Researcher: The target is an HPr domain-containing protein from Propionispora: MTRRSVEIISKNSLHPRRAAVFARAAGHFKCEIAVINGDYRVDGKSILGLISLEPQQGARIIIETDGEDEVRAVETLAKILEGQQI

The starting nanobody, numbered sequentially along its chain: QVQLVESGGGLVQAGGSLRLSCAASGSTSGIYGMGWYRQAPGKQREVVATSRDEGRIYYADSVKGRFTISRDNDKNTVDLQMNNLKPEDTADYYCRAEVYIAGYRSRIYWGQGTQVTVSS

A model of the two together, with the target as the first chain:
Amino acid sequence: MTRRSVEIISKNSLHPRRAAVFARAAGHFKCEIAVINGDYRVDGKSILGLISLEPQQGARIIIETDGEDEVRAVETLAKILEGQQI
Amino acid sequence: QVQLVESGGGLVQAGGSLRLSCAASGSTSGIYGMGWYRQAPGKQREVVATSRDEGRIYYADSVKGRFTISRDNDKNTVDLQMNNLKPEDTADYYCRAEVYIAGYRSRIYWGQGTQVTVSS
Repeated sequence: MTRRSVEIISKNSLHPRRAAVFARAAGHFKCEIAVINGDYRVDGKSILGLISLEPQQGARIIIETDGEDEVRAVETLAKILEGQQI
Repeated sequence: QVQLVESGGGLVQAGGSLRLSCAASGSTSGIYGMGWYRQAPGKQREVVATSRDEGRIYYADSVKGRFTISRDNDKNTVDLQMNNLKPEDTADYYCRAEVYIAGYRSRIYWGQGTQVTVSS
């Protein structure tokens, strides 16, 4: 299992279209993928899950990946989240 | 709705052993995973070991071969047997439970933590 913390710069980082980009990328990996905001953990392959997180600007989102491709998954998904703009 | 109580922390010399225990109470029927995390002074909280349904167990590389996680679903407990302890294992140790809510969501619960201090 690999964990990566990502600070949310834009409140729009997980709006529906960006959540769909993230979930689609997550769906290419075999490992389990979770995205955590505070006490809530969602399936990172679920658009509805990601939208439900509603992170505030400056929040630290945790990506947890668990499986054979976990390292590639966390690196790819962290870059997607860091690279998303307003 | 879920309460977690850790026990078994303390002061131990390097090379020694400790056993941590975590008991879950309240609305425990939805728990699908439990694990141990730790936080050393000035560091971020890190995963130590996790045990999920389907027999899925994870260990951090720093503890492999020294720590053993065991979970009892009937008692809703998770234990961490820590052998060959090192000064770098000094931290607050936290129990975490994951409780299923819906097909894509779960809730995380944390214990209060138990301090482990390993003297050289």

Modeller: Nothing here is measured; every structure and outcome comes from prediction.

Researcher: The first round is R107→N in the binder's CDR3. Would I regret ordering it?

Modeller: Probably; predicted binding gets worse. The arginine lies against the target's D39 and Y40, and with asparagine no reliable pose emerges. Length or positive charge may matter beside that aspartate. The starting design remains our template.

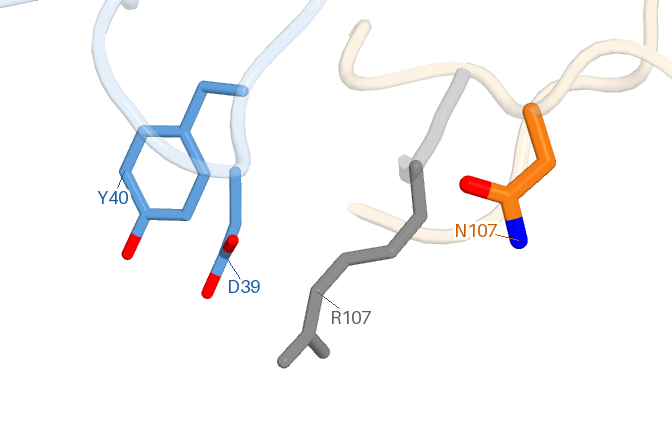
R107→N near the target's D39 and Y40, with the old side chain gray, the new one orange and target residues blue. Throughout, dashed lines are the polar contacts of just the one model drawn; the text follows the consensus of the predictions, so the two can differ.

Researcher: Does I108→E, next door, weaken the interaction?

Modeller: Yes, in the prediction, and the pose becomes uncertain. Isoleucine rests on the target's I36 and R41 while its backbone hydrogen-bonds to D39. Glutamate probably suits that greasy contact poorly, even with an arginine nearby.

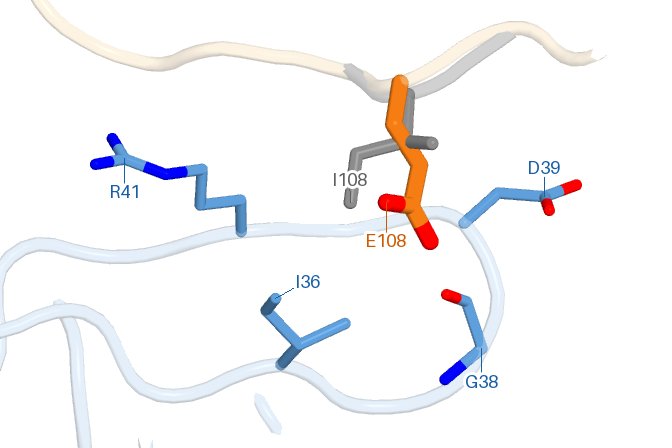
I108→E, overlaid on the earlier pose, with the target's I36, G38, D39 and R41.

Researcher: Does Y58→R/R105→M improve the fit?

Modeller: Yes, modelled binding improves, making this the template. In CDR2, position 58 trades contacts with the target's M1 for a salt bridge to D66. In CDR3, methionine settles against the target's Y40, V42 and S52, which arginine only grazed. Binder Y37 loses target R3, and binder R56 loses D66. This round can't divide the credit between the mutations.

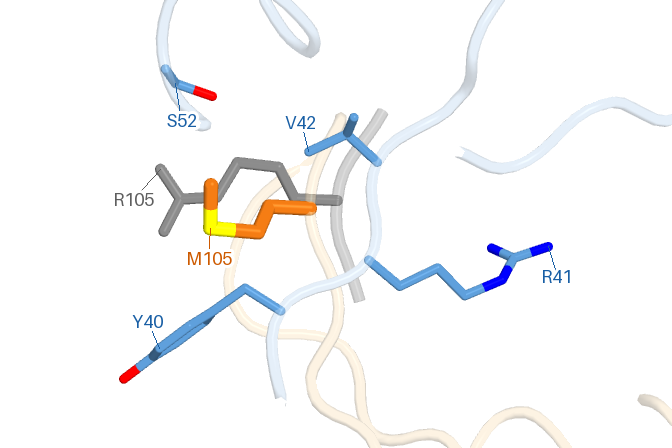
R105→M with the target's Y40, R41, V42 and S52.

Researcher: What does Y104→F in CDR3 do to binding?

Modeller: Nothing, by prediction. Either ring lies on the target's helical L48 and G49, so the hydroxyl seems dispensable. Contacts with target S52 go, and a backbone hydrogen bond to D43 appears. The template keeps tyrosine.

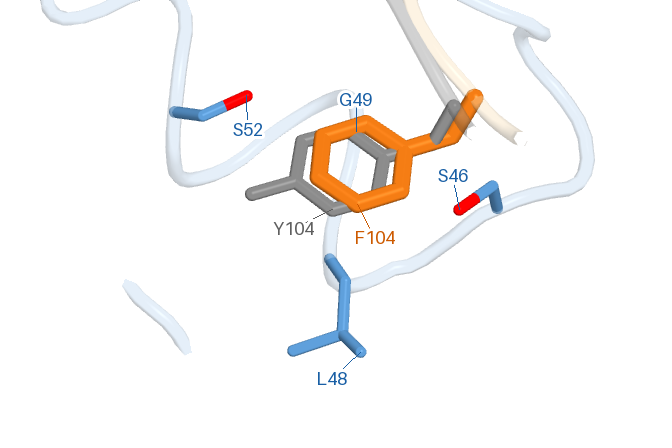
Y104→F with the target's S46, L48, G49 and S52.

Researcher: Should I expect R107→D to leave binding intact, or change it?

Modeller: Expect a large change for the worse, with no dependable pose. In this template, the arginine forms a salt bridge with the target's D39. Aspartate would put like charges together, which may explain the size of the drop.

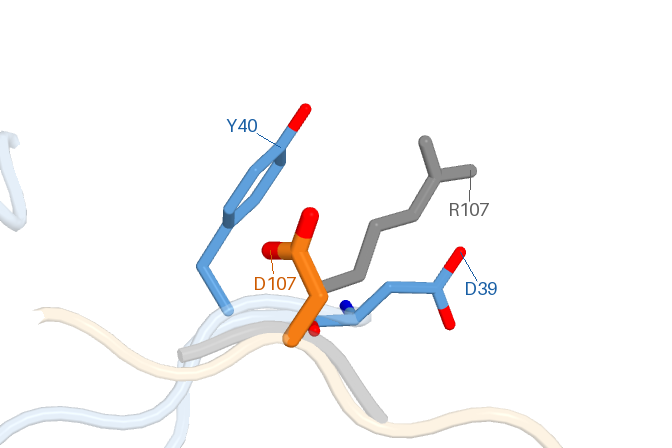
R107→D, overlaid on the earlier pose, with the target's D39 and Y40.

Researcher: Would I regret ordering E98→D in CDR3?

Modeller: No, computed binding improves, and it becomes the template. Both acids only brush the target's R41, so local contacts don't explain the gain. Elsewhere, binder Y37 regains target R3 and binder R56 regains D66, while M105 loses target S52.

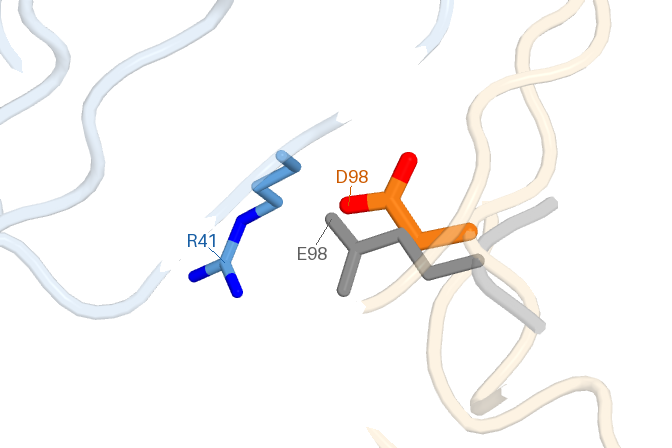
E98→D beside the target's R41.

Researcher: Does R56→S in CDR2 loosen the interaction?

Modeller: Yes, it is predicted to. Arginine bridges two acids on the target's strands, E32 and D66. Serine, short and neutral, makes no lasting contact, and binder I108 also stops resting against target D39.

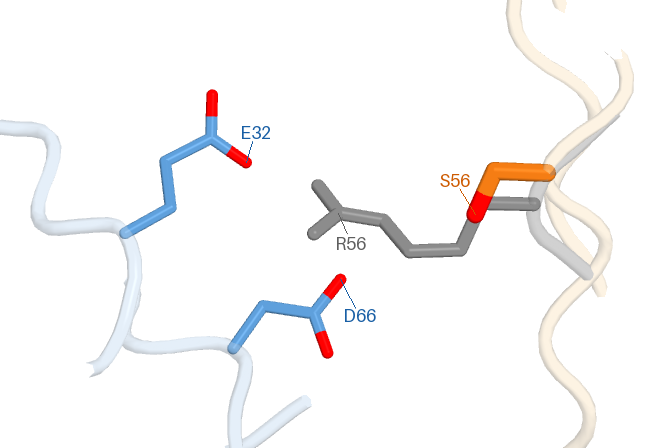
R56→S with the target's E32 and D66.

Researcher: Is the interface more complementary with S106→I in CDR3?

Modeller: No, modelled binding worsens. The backbone hydrogen bond to the target's R41 survives, and isoleucine adds packing there. But binder Y37, R56 and Y104 lose their links to target M1, D66 and D43, respectively. The extra bulk may shift the binder.

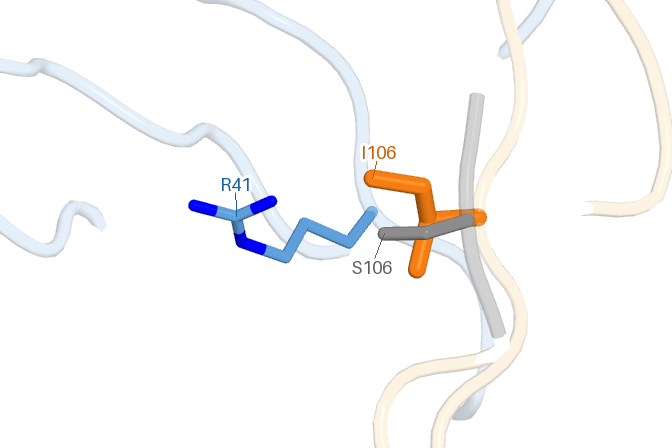
S106→I beside the target's R41.

Researcher: A verdict on the effect of I108→V?

Modeller: Neutral, in the model. Valine keeps the backbone bond to the target's D39 and still lies on R41, though it no longer packs against I36 or D39. A smaller hydrophobe seems tolerated, but the template keeps isoleucine.

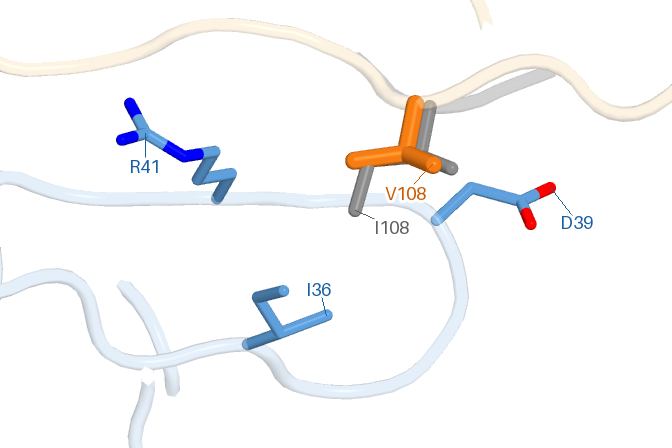
I108→V with the target's I36, D39 and R41.

Researcher: Will R96→W in CDR3 preserve binding or alter it?

Modeller: Alter it, much for the worse, the prediction says. Arginine pairs with the target's E64, despite sitting near the positive R3 and R41. Tryptophan finds no stable contact, and salt bridges from binder R52 to E32 and R56 to D66 also disappear. New contacts from binder Y37 and M105 don't compensate. Lost charge and added bulk could both contribute.

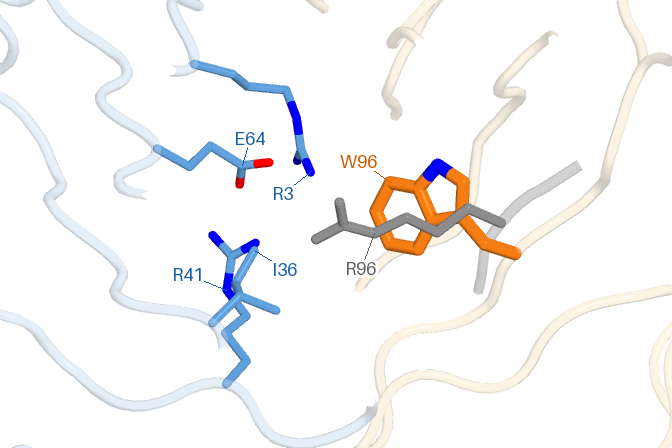
R96→W with the target's R3, I36, R41 and E64.

Researcher: Is the reversion R58→Y an order I'd regret?

Modeller: Probably; computed binding falls. Tyrosine again packs on the target's M1 and hydrogen-bonds to its backbone, but gives up the D66 salt bridge. This isolates position 58, where the charge pair appears more valuable.

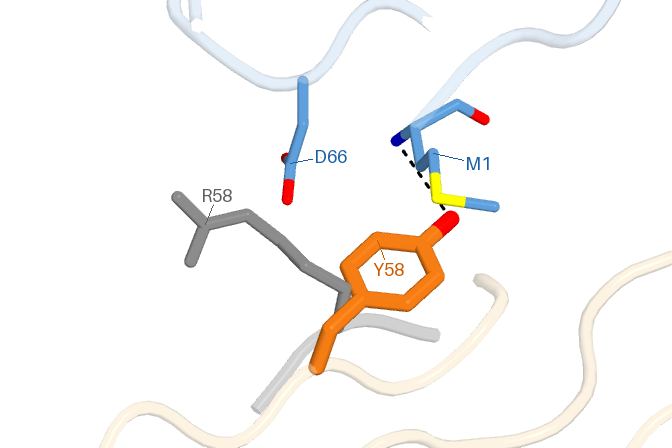
R58→Y with the target's M1 and D66.

Researcher: Does D98→E/S106→K weaken the interaction?

Modeller: Yes, as modelled. Glutamate gains a salt bridge to the target's R41, but lysine, while keeping the backbone bond, brings positive charge beside that same arginine. Binder Y32 loses its hydrogen bond to R41 and Y37 loses M1 and R3, although R52 and M105 gain contacts. Either mutation could be responsible.

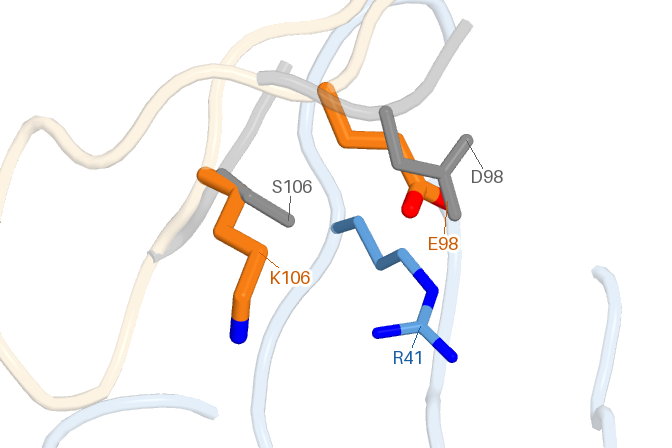
D98→E/S106→K around the target's R41.

Researcher: Does I108→L fit the target better?

Modeller: No, predicted binding is about the same, so isoleucine stays. Leucine reproduces its packing on the target's I36, D39 and R41, and the backbone bond. Alongside valine and glutamate, this suggests that hydrophobic character matters more than exact shape.

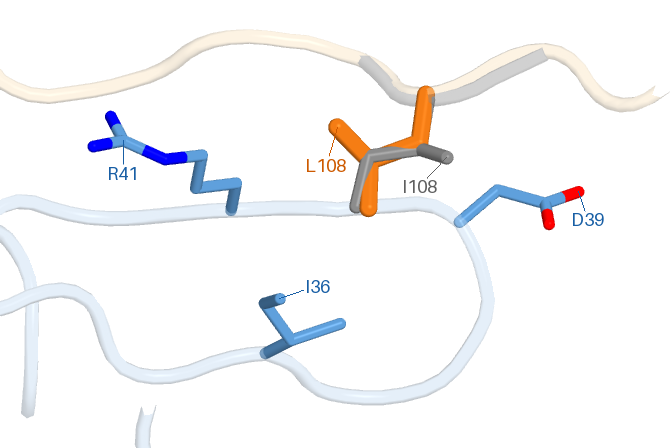
I108→L with the target's I36, D39 and R41.

Researcher: Sum up R56→Y.

Modeller: Decline, by prediction. Both salt bridges, to the target's E32 and D66, vanish without a steady replacement. Since small serine and large tyrosine both fall short, positive charge is the likely requirement.

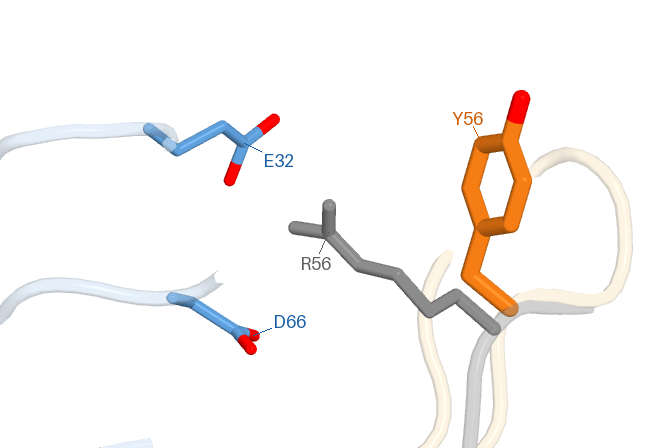
R56→Y with the target's E32 and D66.

Researcher: Should binding hold or change with R52→S in CDR2?

Modeller: It is expected to change for the worse. The binder's arginine pairs with target E32 while lying near target R41. Serine engages neither, so the salt bridge apparently outweighs any repulsion.

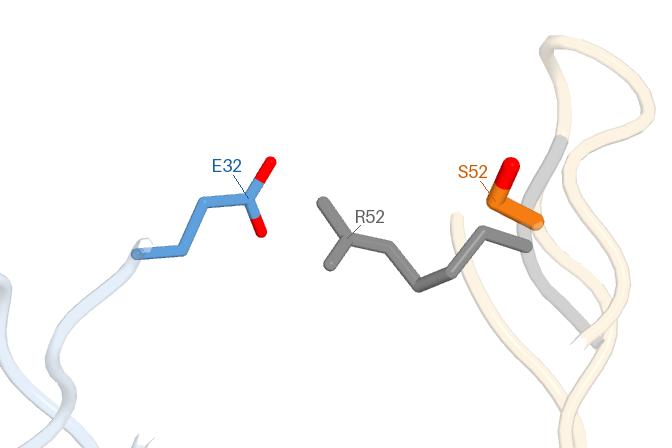
R52→S beside the target's E32.

Researcher: Would I be sorry to order R56→A/R58→Q?

Modeller: Probably; modelled binding is far worse. Alanine holds neither of the target's acids, E32 and D66, and glutamine scarcely reaches D66. Binder I108 also loses packing on D39. The drop exceeds those from replacing either arginine alone, perhaps because D66 now has no charged partner.

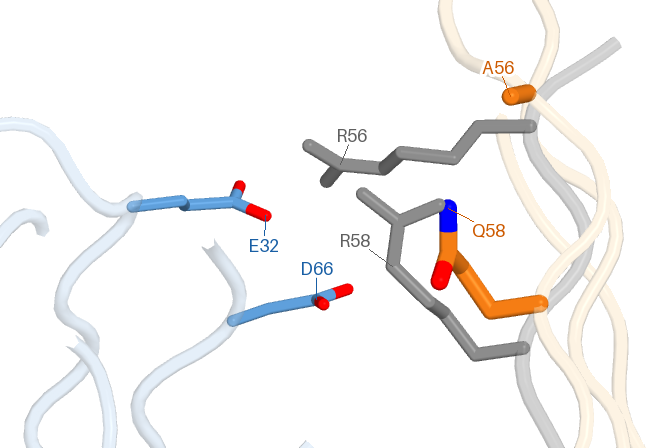
R56→A/R58→Q with the target's E32 and D66.

Researcher: Does R58→Y/M105→R weaken the interaction?

Modeller: Yes, predicted binding drops. Position 58 again swaps the target's D66 for M1, while arginine at 105 keeps target Y40 but loses V42. Methionine plausibly suits that hydrophobic spot better, but R58→Y already hurts by itself, so the effect of 105 stays unresolved.

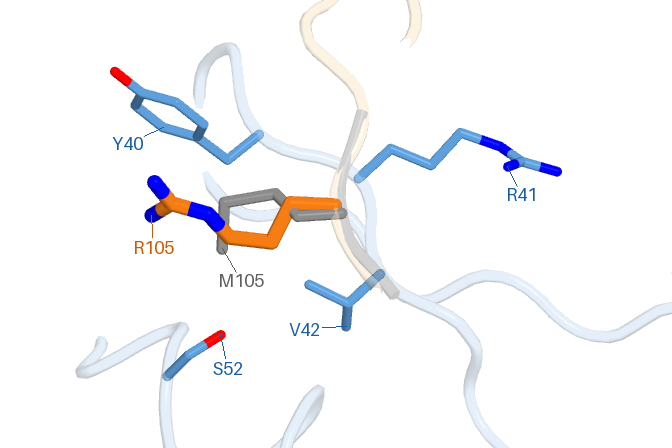
M105→R with the target's Y40, R41, V42 and S52.

Researcher: Does Y32→F in CDR1 improve complementarity?

Modeller: Yes, computed binding improves, and the mutation is kept. Tyrosine's hydrogen bond to the target's R41 gives way to ring packing. Binder S106 gains hydrogen bonds to R41's side chain and backbone, while I108 loses packing on D39. Removing the hydroxyl may let R41 settle more favorably.

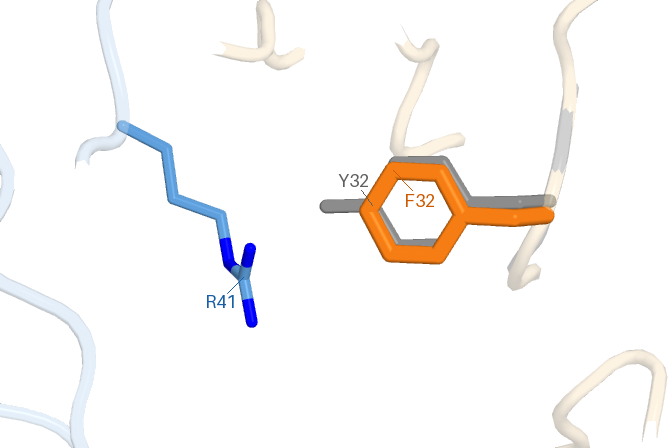
Y32→F beside the target's R41.

Researcher: Which design comes out best overall?

Modeller: That one, carrying Y32→F/Y58→R/E98→D/R105→M. It is predicted to bind far better than the start, with moderate confidence in the interface.

Its sequence: QVQLVESGGGLVQAGGSLRLSCAASGSTSGIFGMGWYRQAPGKQREVVATSRDEGRIRYADSVKGRFTISRDNDKNTVDLQMNNLKPEDTADYYCRADVYIAGYMSRIYWGQGTQVTVSS

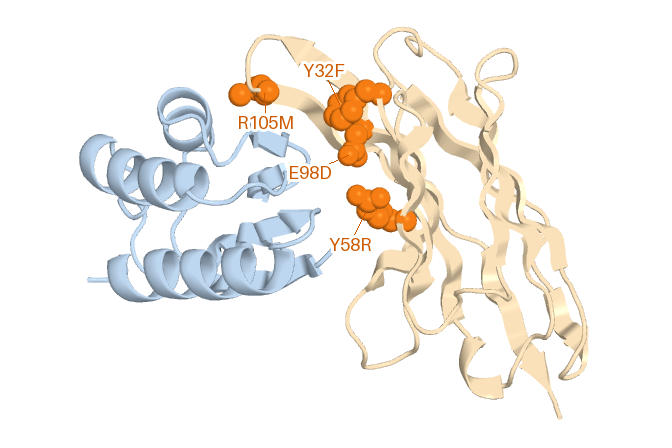
The final complex, with the target pale blue, the binder pale orange and side chains differing from the start as orange spheres.

Researcher: What does this target want from a binder?

Modeller: The predictions favor arginines facing its acids: binder R52 at E32, R56 at E32 and D66, R58 at D66, R96 at E64 and R107 at D39. Around target R41, they favor phenylalanine at binder position 32, a small serine at 106 and aspartate at 98, which forms a salt bridge with R41 in the final model.

CDR3 also holds the target through backbone hydrogen bonds from 104, 106 and 108. Tyrosine or phenylalanine suits 104, over target L48 and G49, and isoleucine, leucine or valine suits 108. Methionine at 105 rests on target V42, though its own benefit is unproven. The predictions argue against removing those arginines, putting an acid at 107 or 108, or adding bulk at 106.